The target is the tail terminator protein, with this sequence: MMTIEDIKDMLYKKATAVFPGMPTYKDKHPTYKKKHVPERIVVNVLGMTNTPWSKGYANVNIFVPYDPNVNYPAPNSARLNEIQKIAEKAFFKGYFEYEGHKGTYTIDELSTEEDPETDSYFVNVRLFFKVANFKLR

The starting nanobody, numbered sequentially rather than by an antibody scheme, is: EVQLVESGGGLVQAGGSLRLSCAASGFTVSSYDMGWYRQAPGKQRVVVASILFRYVKLYANSVKGRFTISRDNAKNTVYLQMNSLKPEDTAVYYCARILFGGRGDKDSWGQGTQVTVSS

Structure prediction before any mutation:
Amino acid sequence: MMTIEDIKDMLYKKATAVFPGMPTYKDKHPTYKKKHVPERIVVNVLGMTNTPWSKGYANVNIFVPYDPNVNYPAPNSARLNEIQKIAEKAFFKGYFEYEGHKGTYTIDELSTEEDPETDSYFVNVRLFFKVANFKLR
Amino acid sequence: EVQLVESGGGLVQAGGSLRLSCAASGFTVSSYDMGWYRQAPGKQRVVVASILFRYVKLYANSVKGRFTISRDNAKNTVYLQMNSLKPEDTAVYYCARILFGGRGDKDSWGQGTQVTVSS
Repeated sequence: MMTIEDIKDMLYKKATAVFPGMPTYKDKHPTYKKKHVPERIVVNVLGMTNTPWSKGYANVNIFVPYDPNVNYPAPNSARLNEIQKIAEKAFFKGYFEYEGHKGTYTIDELSTEEDPETDSYFVNVRLFFKVANFKLR
Repeated sequence: EVQLVESGGGLVQAGGSLRLSCAASGFTVSSYDMGWYRQAPGKQRVVVASILFRYVKLYANSVKGRFTISRDNAKNTVYLQMNSLKPEDTAVYYCARILFGGRGDKDSWGQGTQVTVSS
């Protein structure tokens, strides 16, 4: 049976392939000085049910610092738009075979949210995943 | 029975070109997200290009505009065309399925192919 940590690891691998070179973390990113906050990705799993199919929700959050061209906390709208377009295509629907288990995910919801603690906005890619609880041949 | 065989590496002068090949057996490459990874000495293995099963192609910023990933379904092969090569592209290059394998050392990697770019 796939664990929550296995789903995080699988999503980490996908996120690094979609945004190569962007720092990617499970659950939590490092602490930053506000004026030096980089683009980064955080993946997490919200929970999982263990019926004949394991099902749950996960997030891929892609963070973008505030617009550097203004002196107030404004979203970098052009970059957020670019990231959303990439994420929509890349995460629309996926098939995986991980730790000997087969499963799928699809986008449940997309949103843009502010994280004022790190002077950033992020694209939230909320995924619904479904995994067979039996190892398939 | 599942195998990934990388080839096409070598020594090349800066500004030159190479084409890497990843011949796959035991699965159909068009059914999976595929990636090219590289590992420089003392560094972690990182993705430089990926081709998703829906034809989406994605690149690291350091190679965008210079590298092109592609797939030949009839030959069950994924390619990486590398142009305008730089010394910092020196690494062992690997191909792999992105959403297949397991945690840690359970990942299935080929032997890779060495690319060396001289200044």

All structures and binding outcomes here are computed predictions, and none has been measured in an experiment.

## Variant 1: L99R

Leu99, in the binder's CDR3, rests against target Met10, Lys14 and Phe96, and its backbone hydrogen-bonds to that of target Glu97. Can L99R be made without losing binding?

No, predicted binding drops sharply, and the parent sequence stays. No reliable bound structure emerges, so the new contacts are unknown. In this sequence, probably nothing makes up for replacing leucine's nonpolar packing with a charged group.

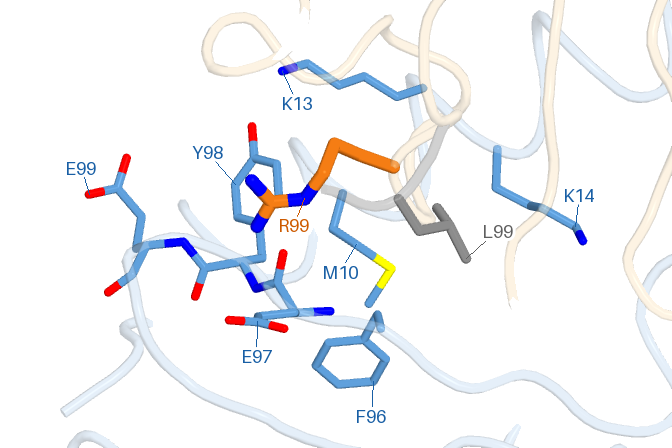
L99R laid onto the parent's pose near target Met10, Lys14 and Phe96, with the old side chain gray, the new one orange and target residues blue. These views use one predicted model apiece and draw its polar contacts as dashes; the discussion ignores those that don't recur across predictions.

## Variant 2: L58K

Leu58, in the binder's CDR2, lies against Val18 in a target helix. Is binding tighter or looser after L58K?

It is predicted to be much looser, and leucine is kept. The variant cannot be placed on the target with confidence. A likely reason is that lysine's charge gives up water to sit beside a hydrophobic side chain that offers nothing in return.

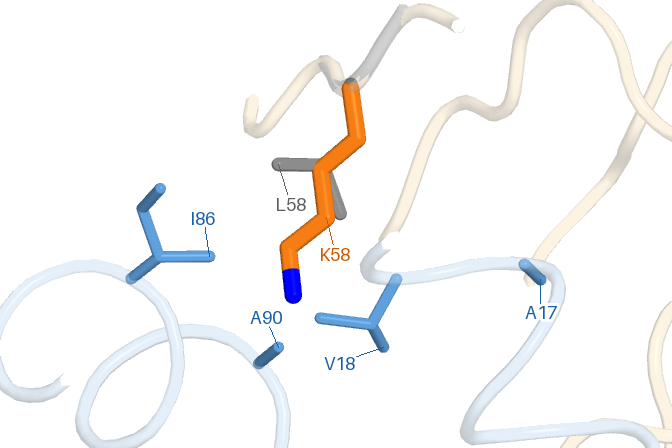
L58K overlaid on the parent's pose, with target Ala17, Val18, Ile86 and Ala90.

## Variant 3: G102W

Gly102, in the binder's CDR3, only grazes target Lys13, Tyr98 and Glu99. Would G102W make a stronger or a weaker binder?

A weaker one, by prediction, so glycine stays. Tryptophan does pack against target Met2, Asp9, Met10, Lys13 and Tyr98. However, binder Gly101 and Arg103 lose their backbone hydrogen bonds to target Glu99, and Arg103 loses its bond to the backbone of target Glu5. Fitting the large ring seems to cost the loop more than the added packing repays.

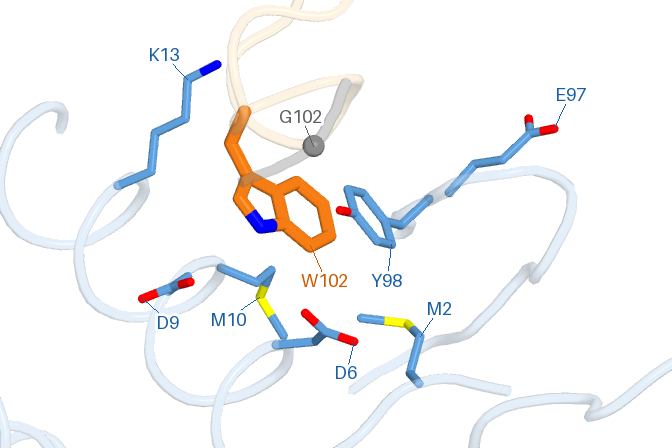
G102W among target Met2, Asp9, Met10, Lys13 and Tyr98.

## Variant 4: Y59V

Tyr59, in the binder's CDR2, has only glancing contact with target Pro20. What does Y59V do to complex formation?

It is predicted to leave it essentially unaffected, and the substitution is not carried forward. Valine is just as peripheral. Binder Arg54 gains contact with target Phe92, and binder Leu58 with target Pro20, but neither brings an evident benefit.

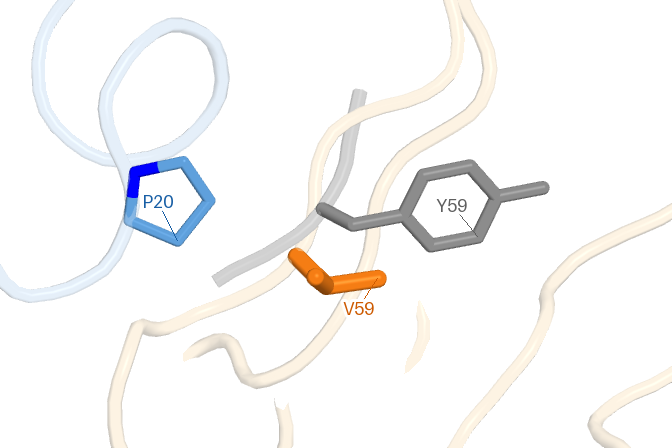
Y59V beside target Pro20.

## Variant 5: V56L

Val56, in the binder's CDR2, leans on Lys89 in a target helix. Is V56L predicted to strengthen or weaken binding?

It is predicted to strengthen it, and V56L joins the parent sequence. Leucine touches both target Lys89 and Ala90. Binder Leu58 also reaches target Pro20, while binder Arg103 loses its hydrogen bond to the backbone of target Glu5. The longer nonpolar side chain probably covers this helix face more fully.

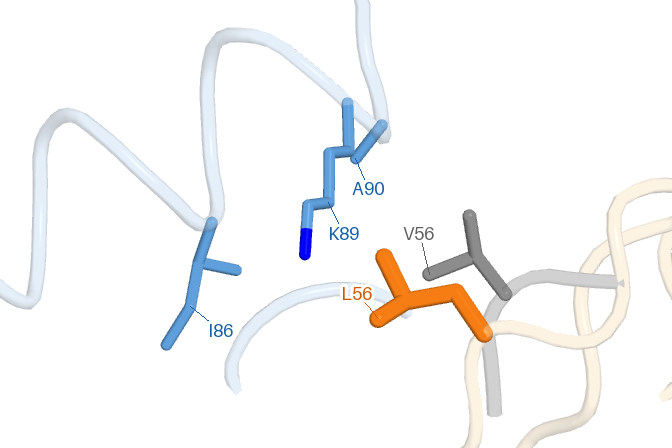
V56L with target Ile86, Lys89 and Ala90.

## Variant 6: L99R with Leu56 present

In the new parent, binder Leu99 still contacts target Met10, Lys14 and Phe96 and bonds to the backbone of target Glu97. Does L99R reduce this binder's hold on the target?

Yes, the modelled hold is greatly reduced, and the parent is unchanged. Arginine merely brushes target Lys13. Binder Val47 leaves target Thr16 and Ala17, binder Leu52 shifts from target Ala90 to Val18, and binder Lys64 approaches the like charge of target Arg79. Binder Phe100 picks up target Lys13, apparently too little to replace the lost packing.

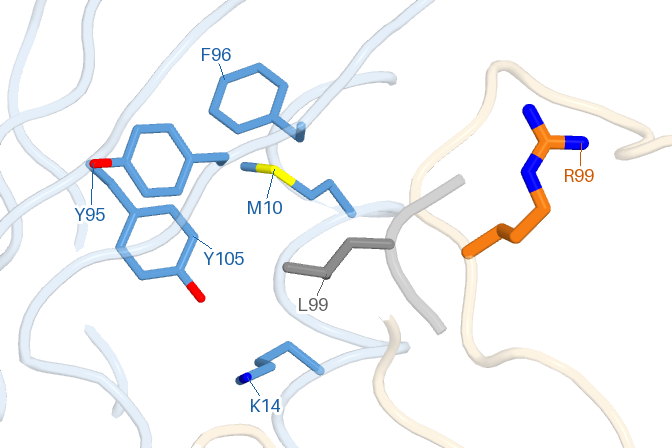
L99R with target Met10, Lys14, Tyr95 and Phe96.

## Variant 7: L99I

Isoleucine matches the size of binder Leu99, which sits against target Met10, Lys14 and Phe96. Can L99I be made without giving up binding?

No, binding is expected to fall, so leucine remains. Isoleucine keeps target Met10 and Lys14 but loses Phe96 and the backbone bond to Glu97. Binder Phe100, Gly101 and Val47 also lose contacts with target Phe96, Glu97 and Ala17, respectively. Branching closer to the backbone may disturb the loop's pairing with the target strand.

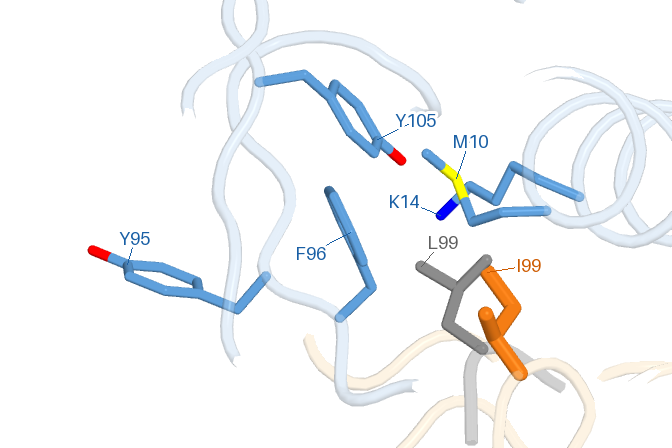
L99I near target Met10, Lys14, Tyr95 and Phe96.

## Variant 8: R54N

Arg54, in the binder's CDR2, skims target Lys89, Phe92 and Lys93. Does R54N tighten or loosen binding?

Computed binding is tighter, and R54N joins V56L in the parent sequence. Asparagine hydrogen-bonds to the backbone of target Lys89, although binder Val47 loses contact with target Thr16. The short amide plausibly helps both by making that bond and by removing a positive charge from beside the target's lysines.

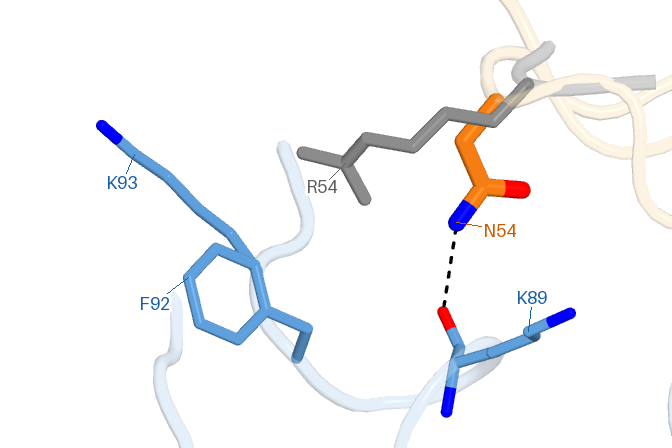
R54N with target Lys89, Phe92 and Lys93.

## Variant 9: S50R

Ser50, in the binder's CDR2, nestles against target Ala17 and hydrogen-bonds to its backbone. Would the S50R variant be a stronger or a weaker binder?

It is predicted to be far weaker, and serine stays. The modelled complex is too uncertain to show contacts. Serine's close approach to the helix suggests that there is no room for arginine, which also removes the hydroxyl group.

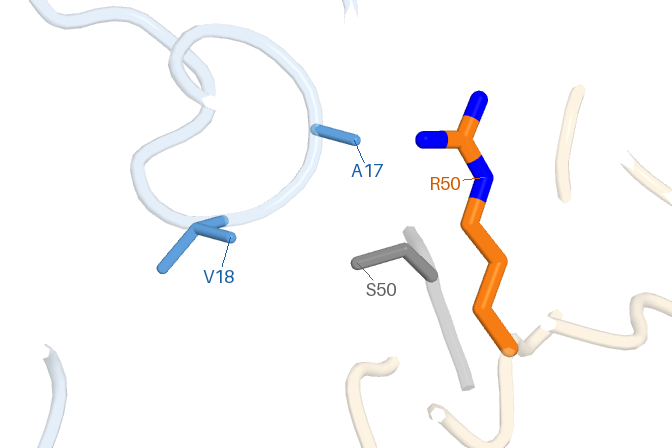
S50R beside target Ala17 and Val18.

## Variant 10: G102S

Binder Gly102 remains at the fringe of target Lys13, Tyr98 and Glu99. How does G102S affect complex formation?

Little change is predicted, so the parent keeps glycine. Serine makes only faint contact with target Tyr98 and Glu99. Unlike tryptophan, it seems small enough to leave the loop's hydrogen bonds alone, but it adds nothing useful.

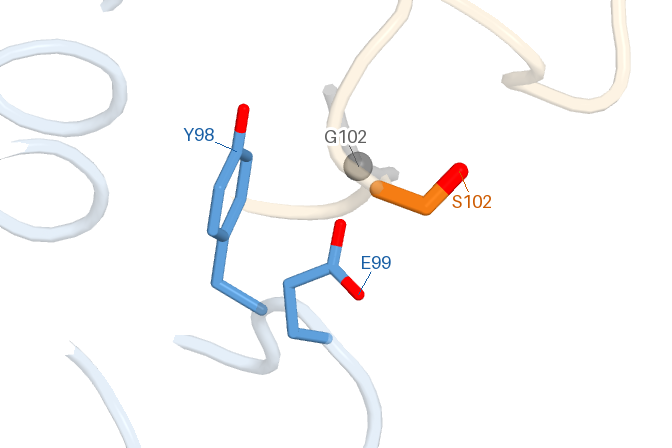
G102S next to target Tyr98 and Glu99.

## Variant 11: Y59F

Y59F removes the hydroxyl from binder Tyr59, which scarcely reaches target Pro20. Should this strengthen or weaken binding?

Neither: predicted binding stays about the same, and tyrosine is retained. Phenylalanine touches target Pro20 just as lightly, while the backbone of binder Gly102 gains a hydrogen bond to target Tyr98. Together with Y59V, this suggests that neither the hydroxyl nor the ring matters much.

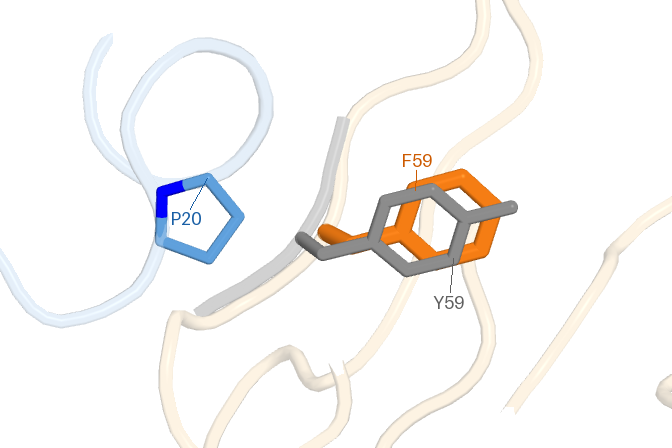
Y59F next to target Pro20.

## Variant 12: L58D

Binder Leu58 now spans target Val18 and Pro20. Does L58D loosen the binder's hold?

Yes, the predicted hold is far poorer, and the substitution is dropped. No dependable binding arrangement is found. Since lysine fares similarly, the trouble is probably a charge of either sign against this hydrophobic patch.

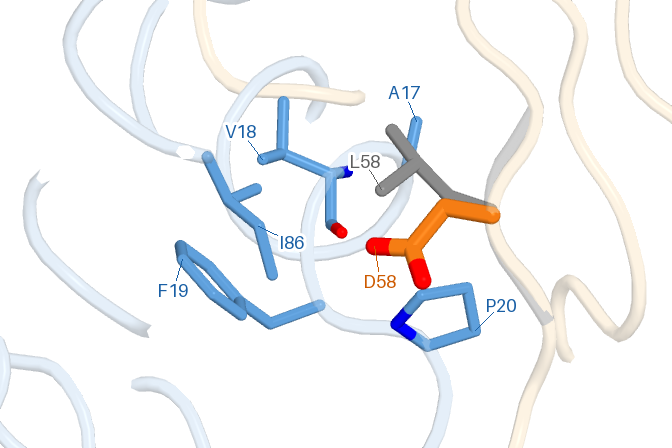
L58D superposed on the parent's pose, with target Ala17, Val18, Pro20 and Ile86.

## Variant 13: R103K

Arg103, in the binder's CDR3, forms salt bridges with target Asp6 and Asp9, lies along target Glu5, and hydrogen-bonds through its backbone to target Glu99. Can R103K be made without sacrificing binding?

Yes, binding is expected to hold steady, though the parent keeps arginine. Lysine gives up those interactions and only grazes target Tyr98, while binder Phe53 gains contact with target Lys93. The contacts do not readily explain this tolerance; perhaps the salt bridges contribute little overall.

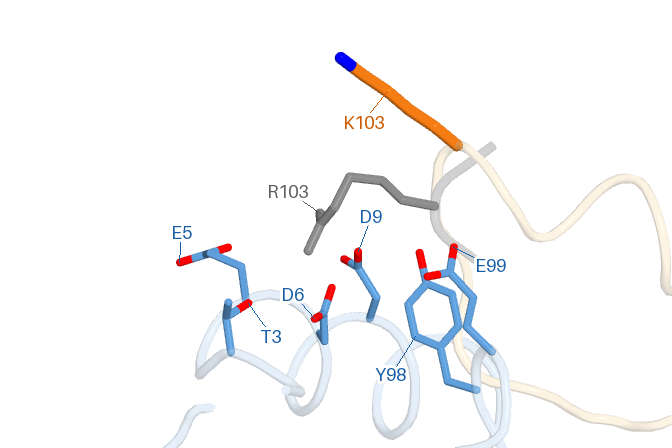
R103K with target Glu5, Asp6, Asp9, Tyr98 and Glu99.

## Variant 14: R103E

R103E reverses the charge of binder Arg103, the partner of target Asp6 and Asp9. Is the resulting binding tighter or looser?

It is looser in the prediction, so arginine stays. Glutamate keeps only the backbone hydrogen bond to target Glu99, and binder Phe53 again meets target Lys93. Because lysine loses the salt bridges without penalty, repulsion from the acidic helix is the likelier cause.

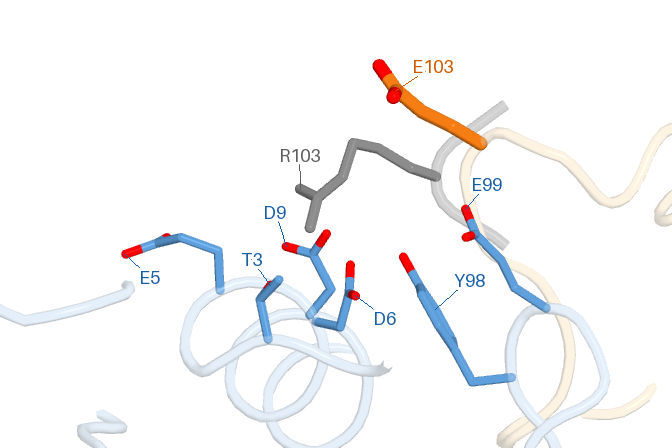
R103E near target Glu5, Asp6, Asp9 and Glu99.

## Variant 15: L58V

L58V shortens the binder side chain that covers target Val18 and Pro20. Is the result a stronger or a weaker binder?

It is modelled as weaker and is not kept. Valine still touches both residues. Binder Ser50 loses its packing against target Ala17, while the backbone of binder Gly102 gains a hydrogen bond to target Tyr98. Valine has suitable chemistry but probably fills the space less well.

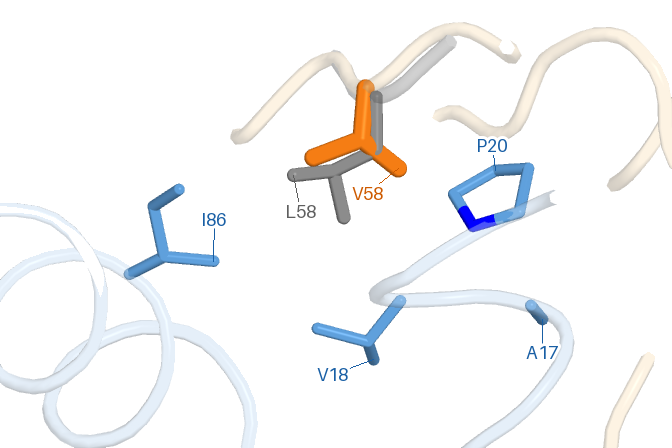
L58V with target Ala17, Val18, Pro20 and Ile86.

## Variant 16: L99R with Asn54 and Leu56 present

Binder Leu99 retains its contacts with target Met10, Lys14 and Phe96 and its backbone bond to target Glu97. What does L99R do to complex formation in this parent?

Complex formation is predicted to be favoured, and L99R enters the parent sequence. Arginine again only brushes target Lys13, but binder Phe100 now leaves target Glu97 and settles against target Asp6, Asp9 and Met10. The gain may come from this ring taking over the packing role. The sequence differs from variant 6 only by R54N, so the effect depends on context, though the contacts do not show how the two positions are linked.

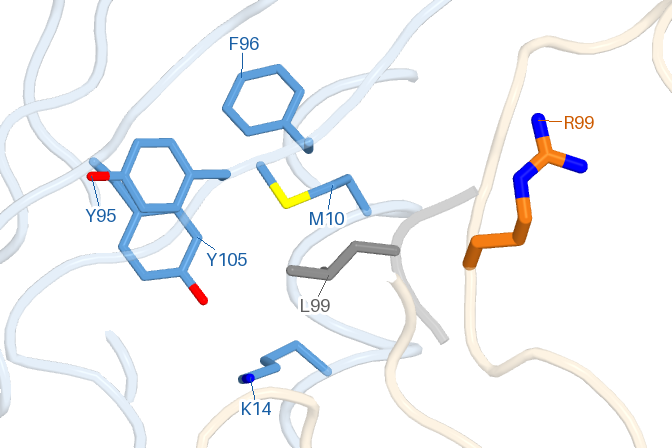
L99R beside target Met10, Lys14, Tyr95 and Phe96.

## Variant 17: N54D

Binder Asn54 hydrogen-bonds to the backbone of target Lys89. Is N54D expected to strengthen or weaken binding?

It is predicted to weaken it severely, and asparagine stays. The variant has no trustworthy bound model. Aspartate has a similar shape, but its side chain cannot donate a hydrogen bond to a backbone carbonyl, which may be what this site requires.

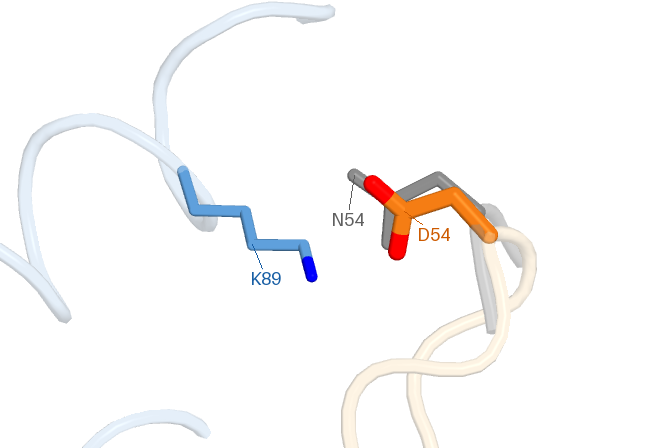
N54D beside target Lys89.

## Variant 18: L58N

L58N puts an amide where binder Leu58 meets target Val18 and Pro20. Does it lessen the binder's hold?

Yes, the computed hold is reduced, and leucine is kept. Asparagine touches the same residues, and binder Arg103 comes near the like charge of target Lys26. A neutral polar group appears to suit this patch less than leucine does, though better than a charge.

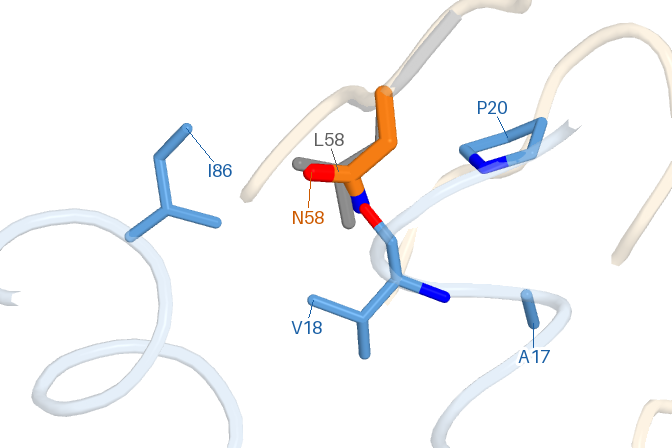
L58N near target Ala17, Val18, Pro20 and Ile86.

## What the predictions favour

The best design carries R54N+V56L+L99R and is predicted to bind far better than the start, with a confidently modelled interface.

Its sequence is: EVQLVESGGGLVQAGGSLRLSCAASGFTVSSYDMGWYRQAPGKQRVVVASILFNYLKLYANSVKGRFTISRDNAKNTVYLQMNSLKPEDTAVYYCARIRFGGRGDKDSWGQGTQVTVSS

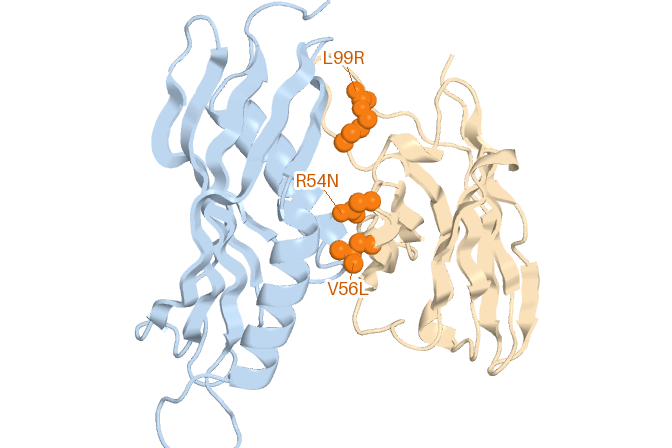
The whole final complex, with the target pale blue, the binder pale orange and the side chains from R54N+V56L+L99R as orange spheres.

In CDR2, the predictions favour leucine at binder position 58 against target Val18 and Pro20, and leucine at 56 against target Lys89 and Ala90. They also favour compact hydrogen-bonding side chains: serine at 50 for the backbone of target Ala17, and asparagine at 54 for that of target Lys89.

In CDR3, they favour a hydrophobic group against target Met10, supplied by binder Leu99 in earlier parents and by binder Phe100 in the final design. Arginine or lysine suits binder position 103, near the target's acidic helix. Binder Asp33 and Asp107 form salt bridges with target Lys14 and Lys13, respectively, though no variant tests them. Binder position 59 tolerates valine or phenylalanine, and 102 tolerates serine.

The predictions argue against charged, polar or shorter side chains at binder position 58, arginine at 50, aspartate at 54, isoleucine at 99, tryptophan at 102 and glutamate at 103. Arginine at 99 is favoured only in the parent that carries Asn54, and is strongly disfavoured in those without it.